# Substitutions in a minibinder against 6-carboxy-5,6,7,8-tetrahydropterin synthase

The target, bacterial 6-carboxy-5,6,7,8-tetrahydropterin synthase: MEDNPKKISITCSLNIHAAHKLYRDDWSQQKNRDVFGHCCDLHGHQYRLEVTIKGGIDPETGMLMNGYALENLVKQNILTQLDHKFLNDHPFFKDRLTTVEWISVWVFDEIKKKLPSPCVLQKVKLWETPDLYAEYEN

The starting binder, 87 residues long: QKLLEKLIKLAEEKIKELFPEYDSVEIIASKDDDREAYFRLTKDGKVSDFVAFVSPYTKKNGKYILFFEPDPDENGEFEVFVFEVKR

A model of the two together, with the target as the first chain:
């Protein structure tokens, strides 16, 4: 009975090390170079991934979700596919650029599929560098 | 195992190319199952540790990507060096 309406969020943070290049096959080499600069060559990042979920506090456990369980969910469903991988080979990027924007969309959608009810995925934040990130909510 | 030995040799060569200012480079650990090796670079008694990983680049072409990155327990430098390598 206590506190059904209270909403809390927790955030899990992990690093992903991945390699990629920004390249369109339907563009000339020069156009790719002009648009993407050096990003059209093979390079890597240490991405920082933040996953934020929202929900109520379980009166029996005092938790929204076990933080270790959230961390493992992200590791098993995201890191196994991206960490120390060449992103361009991943099926999602067959016809999409490997931008931090698209990676964030994919991560959000994958976690949403696996997140147990009644937890709600609030947002994903993905840092491509310490100075640049993308966020995706919905 | 044979890939790990090749990884170690290639990583050592790349480390010397990237960090010619260091006095020594030595392997301090390796893991066959994960295709990773740990290296210690020494300059004037100061040590810096790095890890090298190898991953498939494109499976059909037999190419690999070598990741070389600072050990997370070092300072705040997070640069990830990547190289295309042949099998």
């Amino acid at each position: 009975m206590e506190d059904n309406p209270k909403k809390i969020s927790i955030t899990c943070s992990l690093n992903i090390h991945a390699a990629h290049k920004l390249y369109r096959d339907d563009w000339s080499q020069q156009k790719n170079r002009d648009v993407f600069g050096h990003c059209c060559d093979l390079h890597g990042h240490q991405y920082r991934l933040e996953v934020t979920i929202k929900g109520g506090i379980d009166p029996e456990t005092g938790m929204l979700m076990n933080g270790y369980a959230l961390e493992n969910l992200v590791k098993q469903n995201i890191l196994t596919q991206l960490d120390h991988k060449f992103l361009n080979d991943h099926p999602f990027f067959k016809d999409r650029l490997t931008t931090v924007e698209w990676i964030s969309v994919w991560v959000f959608d994958e976690i949403k599929k696996k997140l147990p009810s009644p937890c709600v995925l609030q947002k994903v934040k993905l840092w491509e560098t310490p100075d640049l990130y993308a966020e995706y909510e919905n | 195992q044979k890939l790990l030995e090749k990884l170690i040799k290639l990583a050592e060569e790349k480390i010397k190319e990237l960090f010619p200012e260091y006095d020594s480079v030595e392997i301090i650990a390796s893991k066959d199952d994960d295709r990773e090796a740990y290296f210690r670079l020494t300059k004037d008694g100061k040590v810096s540790d790095f890890v090298a990983f190898v991953s498939p680049y494109t499976k059909k072409n037999g190419k690999y990507i070598l990741f070389f990155e600072p050990d997370p327990d070092e300072n705040g430098e997070f640069e990830v060096f990547v190289f295309e390598v042949k099998r």

The site centred on the target's strand residues His17 to Ala19 and His43 to Gln46, together with loop residues Leu42 and His84 to Phe86. The binder covered it with its third, fourth and fifth strands and nearby loops. All structures and binding effects described here were computed, not measured in a laboratory.

Each round altered the parent, meaning the best design so far. Substituted residues always belong to the binder.

## Round 1: Ile65Leu/Glu77Trp

Ile65, on the fourth strand, packed against the target's Ala19, Leu42 and Phe86, while loop residue Glu77 had no steady partner. Predicted binding improved, and the variant became the parent.

Leu65 kept Leu42 and Phe86. Trp77 reached the target's Gln46, Arg48, Trp127, Thr129 and Pro130, and the binder's backbone at Gly76 and Phe78 gained hydrogen bonds to Gln46. The broad indole ring plausibly helped by covering new surface, although neither substitution was tested alone.

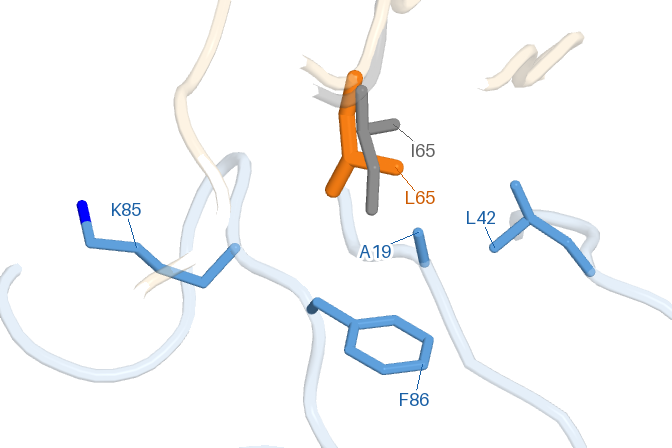
Ile65Leu beside Ala19, Leu42, Lys85 and Phe86, with the old side chain gray, the new one orange and target residues blue. Dashes in these pictures mark polar contacts in a single prediction; some don't hold up in repeat predictions, and the text doesn't count them.

## Round 2: Val82Ile/Phe83Tyr

On the fifth strand, Val82 rested on the target's Ala19, Leu42 and His43, and Phe83 grazed Leu42. The modelled interaction got weaker, so the parent stayed.

Ile82 retained only Leu42, and Tyr83 had no steady contact. Position 82 may have little room for an extra carbon.

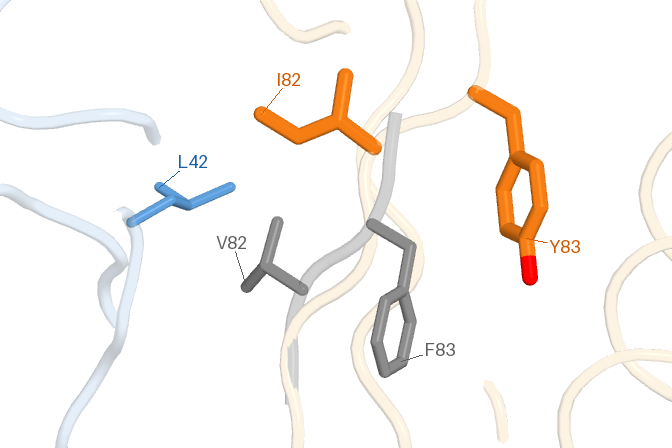
Val82Ile/Phe83Tyr near target Leu42, with the old binder laid onto the new pose.

## Round 3: Leu65Trp/Val82Ser

Leu65 lay against the target's Leu42 and Phe86, and Val82 against Ala19, Leu42 and His43. Predicted binding fell sharply, and both substitutions were dropped.

No reliable pose emerged. Tryptophan may have crowded this largely nonpolar patch, or serine may have covered it poorly.

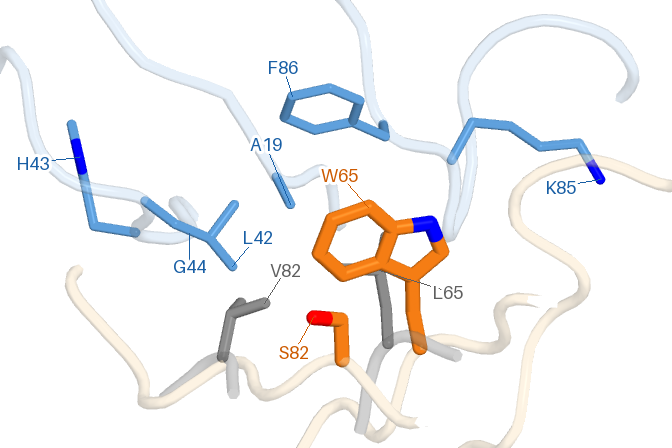
Leu65Trp/Val82Ser with target Ala19, Leu42, His43, Gly44 and Phe86.

## Round 4: Phe78Met/Val80Ala

In the binder's loop, Phe78 packed on the target's His17 and Gln46, and Val80 on Gly44, His45 and Gln46. The modelled interaction became much weaker, and the parent was kept.

The pose shifted: Met78 moved to His17, Gly44 and His45, and Ala80 to Leu42 and His43. Hydrogen bonds from the binder's Glu69 to His84 and Gly76 to Gln46 disappeared. The original side chains may have held the loop in register.

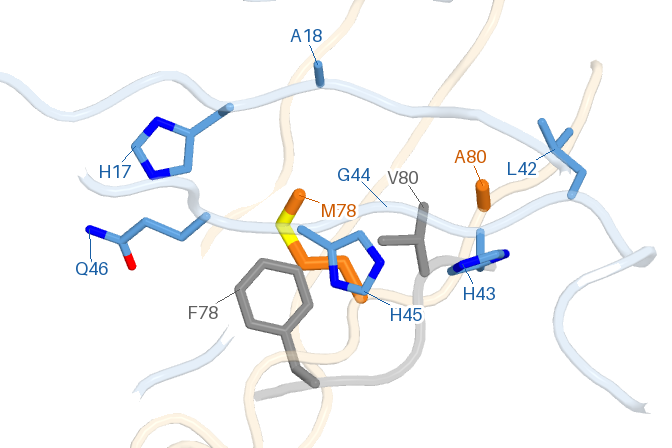
Phe78Met/Val80Ala by target His17 and Leu42 to Gln46, with the old binder laid onto the new pose.

## Round 5: Ser55Ile/Glu69Asn

Ser55, on the third strand, hydrogen-bonded to the backbone of the target's His84. Glu69, on the fourth, bonded to His84 and packed against it and His17. Predicted binding was greatly reduced, and the pair was discarded.

The binder could not be placed with confidence. Isoleucine lacks a hydroxyl and asparagine is shorter than glutamate, so both links to His84 may have failed.

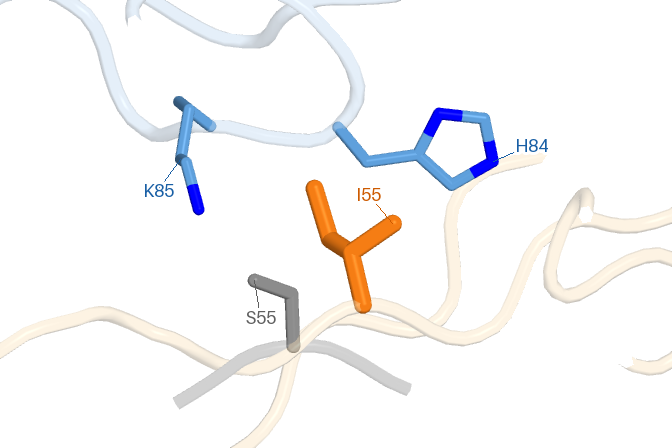
Ser55Ile next to target His84 and Lys85.

## Round 6: Glu69Leu/Phe78Asp

Glu69 spanned the target's His17 and His84, while Phe78 leaned on His17 and Gln46. This variant was set aside after a large drop in predicted binding.

Leu69 touched only His17, and Asp78 kept just the backbone bond to Gln46. The binder's Gly76 lost its own bond to Gln46. Leucine's inability to hydrogen-bond with His84 is one likely cause.

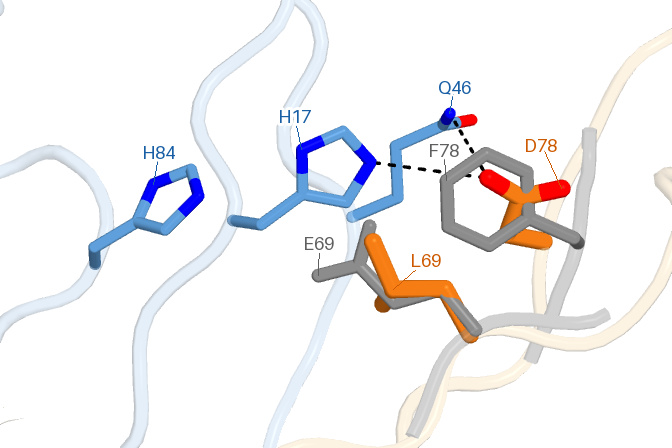
Glu69Leu/Phe78Asp among target His17, Gln46 and His84.

## Round 7: Phe53Pro/Glu84Asp

Phe53, on the third strand, packed on the target's His84, and the binder's Glu84, on the fifth, brushed Leu42. The modelled interaction weakened greatly, leaving the parent in place.

Asp84 still brushed Leu42, but Pro53 had no steady contact. The binder's Lys59 left the target's Asp89, and Gly76 lost its bond to Gln46. Proline lacks a backbone NH and may have distorted the strand, besides removing an aromatic contact.

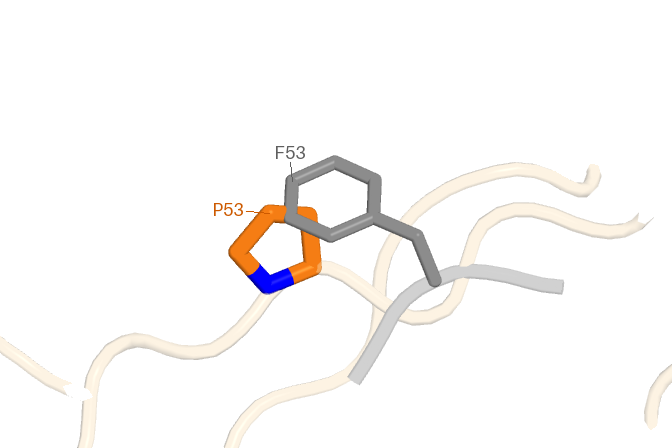
Phe53Pro, with the old binder laid onto the new pose and no target residue close enough to draw.

## Round 8: Leu65Lys/Glu84Lys

Leu65 sat on the target's Leu42 and Phe86, with the binder's Glu84 at the fringe of Leu42. Predicted binding was far lower, and neither lysine was kept.

The model found no dependable pose. Burying a charge against leucine and phenylalanine is probably costly, though the charge reversal at 84 could have contributed.

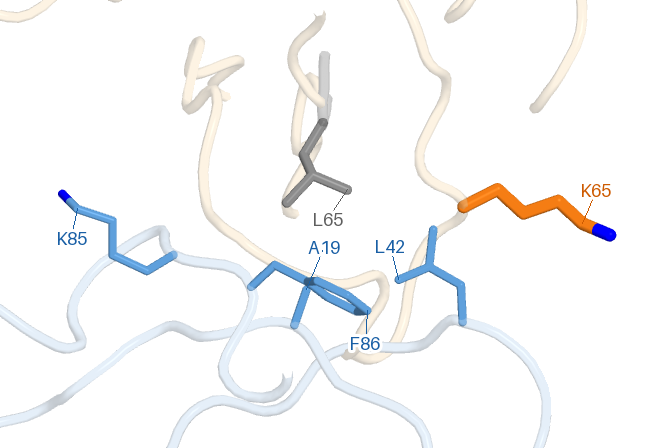
Leu65Lys with target Ala19, Leu42, Lys85 and Phe86, the variant laid onto the earlier design's pose.

## Round 9: Phe53Tyr/Phe78Met

Phe53 met the target's His84, and Phe78 met His17 and Gln46. The modelled interaction got stronger, making this the new parent.

Both new residues kept those partners. Elsewhere on the binder, Leu65 gained Ala19, Val82 gained Gly44, and Glu69 added a hydrogen bond to His17, suggesting a closer fit. Since Met78 was accommodated here, Val80Ala became the likelier culprit in round 4.

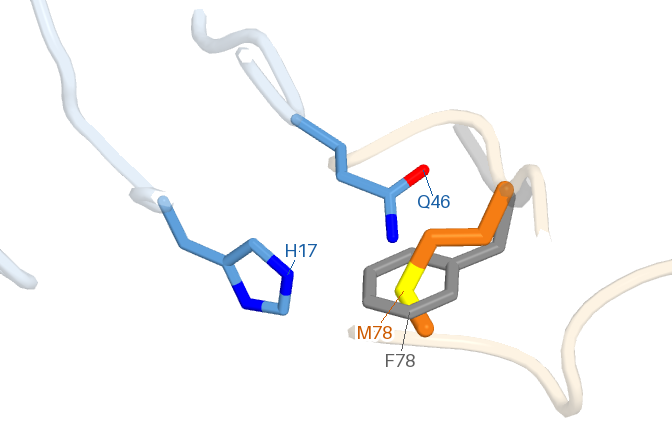
Phe78Met against target His17 and Gln46.

## Round 10: Ala29Ser/Glu74Asn

Neither Ala29, on the first strand, nor Glu74, in a loop, had a steady target contact. Predicted binding was reduced, and the parent stood.

The replacements made none either. The binder's Ser55 and Glu69 gained packing on His84, but the Glu69 bond to His17 was lost, as were the contacts of Gly76 and Trp77 with Gln46. Any effect was presumably indirect.

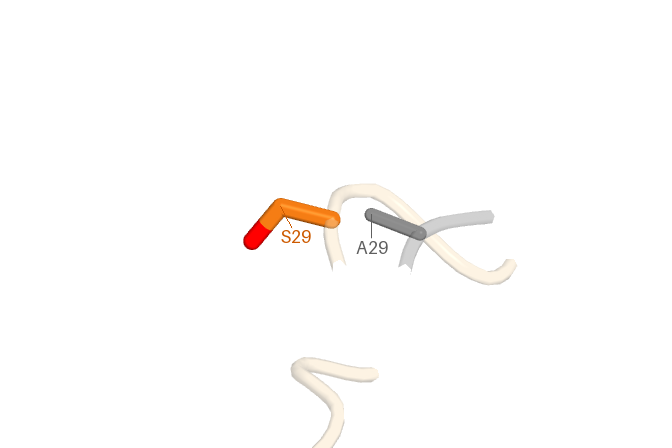
Ala29Ser, with no target residue close enough to draw.

## Round 11: Phe50Val/Met78Ser

Phe50, on the third strand, had no steady partner, whereas Met78 packed on the target's His17 and Gln46. Predicted binding was essentially unchanged, and the parent was retained.

Val50 made no steady contact. Ser78 lost the packing but kept the backbone bond to Gln46, and the binder's Asn75 gained a backbone bond to Arg48. At 78, the backbone may matter more than side-chain bulk.

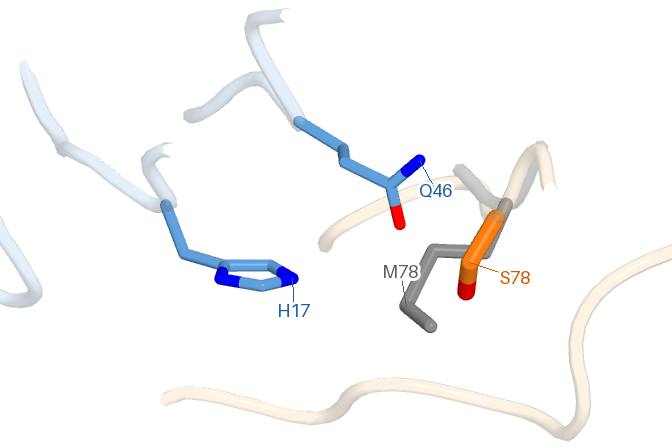
Met78Ser beside target His17 and Gln46.

## Round 12: Phe67Leu/Asn75Leu

Phe67, on the fourth strand, covered the target's Ala18, Ala19 and His84, while loop residue Asn75 only skimmed Arg48. The modelled interaction was much weaker, and the variant was rejected.

Its pose was too uncertain to read. Leucine may not replace a flat ring over the small alanines, but Asn75Leu could also have disturbed the loop.

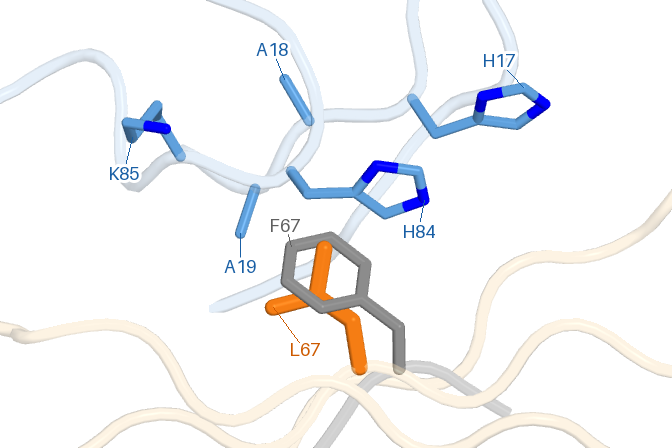
Phe67Leu with target His17, Ala18, Ala19 and His84.

## Round 13: Arg35Asp/Thr58Leu

Arg35, on the second strand, had no steady contact, and loop residue Thr58 lightly touched the target's Asp89. Predicted binding declined, so neither substitution was carried forward.

Neither replacement engaged the target. The binder's Tyr57 gained Asp89, but Lys59 lost both its packing there and its hydrogen bond to the Asp89 backbone, perhaps because the loop moved.

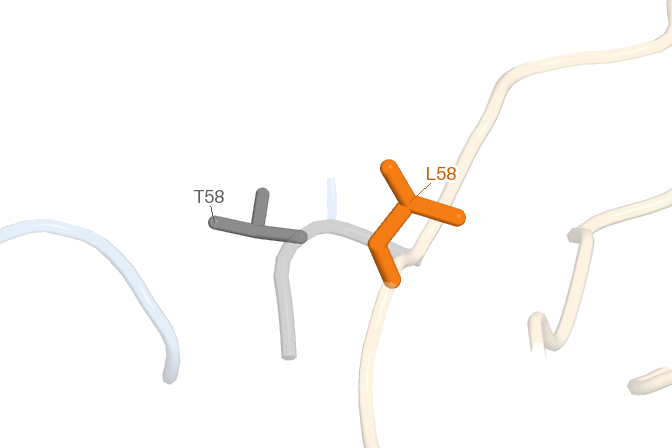
Thr58Leu, with the old binder laid onto the new pose and no target residue within drawing range.

## Round 14: Glu69Asn/Trp77Val

Glu69 hydrogen-bonded to the target's His17 and His84, and Trp77 spread across Gln46, Arg48, Trp127, Thr129 and Pro130. A large loss of predicted binding followed, and the parent remained.

Asn69 only grazed His17, and Val77 only Thr129. Both side chains were probably too short for their former partners, and their effects could not be separated.

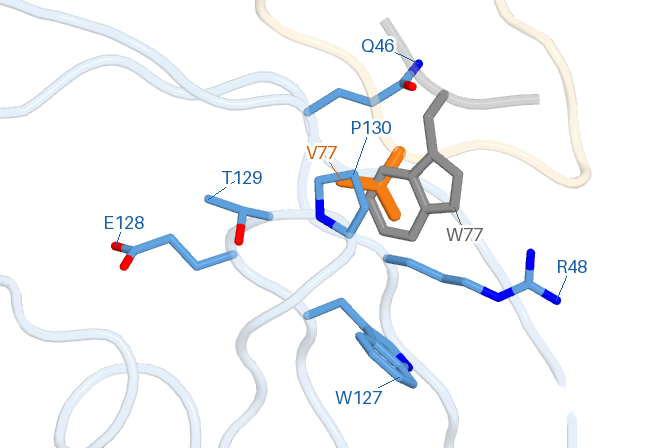
Trp77Val facing target Gln46, Arg48, Trp127, Thr129 and Pro130.

## Round 15: Gly76Ser/Val80Glu

The backbone of Gly76 bonded to the target's Gln46 and Arg48, and Val80 packed on His17, His45 and Gln46. The modelled interaction weakened drastically, and the pair was dropped.

No trustworthy pose was obtained. Serine may have restricted a loop shape that glycine allowed, or glutamate may have buried a charge.

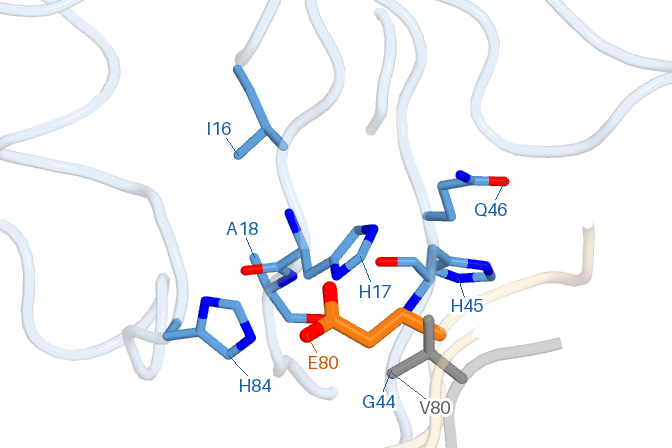
Val80Glu near target His17, His45 and Gln46, the variant laid onto the earlier design's pose.

## Round 16: Leu18Ile/Val85Ile

The binder's Leu18, in the first helix, and Val85, on the fifth strand, had no steady target contacts. Predicted binding improved, and both substitutions were adopted.

Neither isoleucine engaged the target, and the binder's Lys59 lost its hydrogen bond to Asp89. The contacts do not explain the gain.

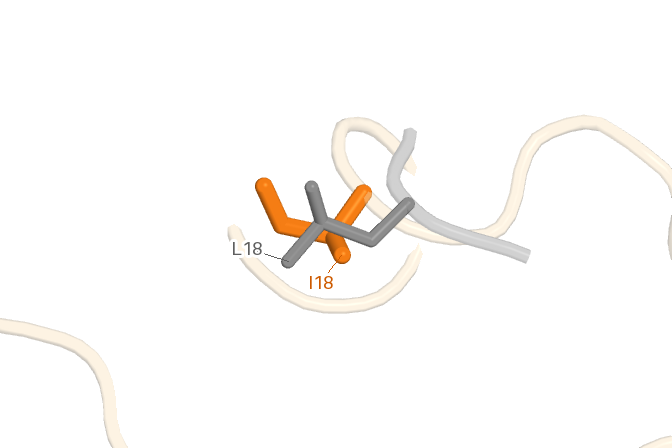
Leu18Ile, with no target residue close enough to draw.

## The final design

The best design came from round 16: QKLLEKLIKLAEEKIKEIFPEYDSVEIIASKDDDREAYFRLTKDGKVSDFVAYVSPYTKKNGKYLLFFEPDPDENGWMEVFVFEIKR

It carried Leu18Ile/Phe53Tyr/Ile65Leu/Glu77Trp/Phe78Met/Val85Ile. Its interface was modelled confidently, and predicted binding was greatly improved over the start.

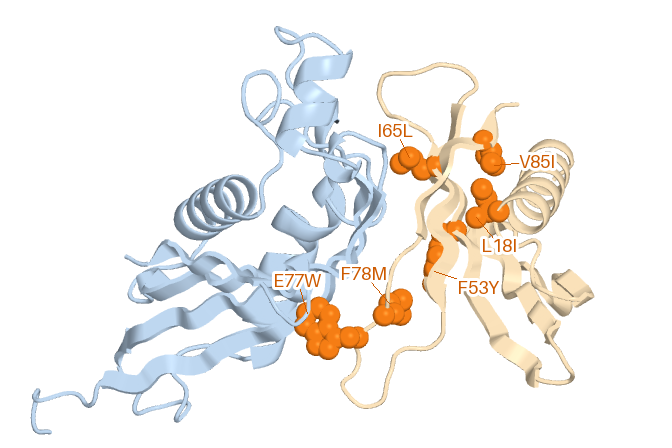
The final complex, with the target pale blue, the binder pale orange and side chains that differ from the start as orange spheres.

## What this target wants from a binder

Because substitutions came in pairs, single-position preferences are inferences. The predictions favor medium or small aliphatic side chains around the target's Ala19 and Leu42, supplied by the binder's Leu65 and Val82, with Val80 against His45 and Gln46. Around the target's His84, they favor aromatic rings at binder positions 53 and 67, a hydroxyl at 55, and a glutamate at 69 long enough to reach His17 as well.

They also favor the binder's Trp77 across the patch from Gln46 to Pro130, with Gly76 and residue 78 offering backbone hydrogen bonds. The side chain at 78 appears adaptable. At the edge, the binder's Tyr57 meets Phe86, while Thr58 and Lys59 meet Asp89.

The predictions argue against charge at 65 or 80, extra bulk at 65 or 82, and proline at 53. They also disfavor smaller side chains at 67, 77, 80 or 82, and any loss of the hydrogen bonds to the target's His84.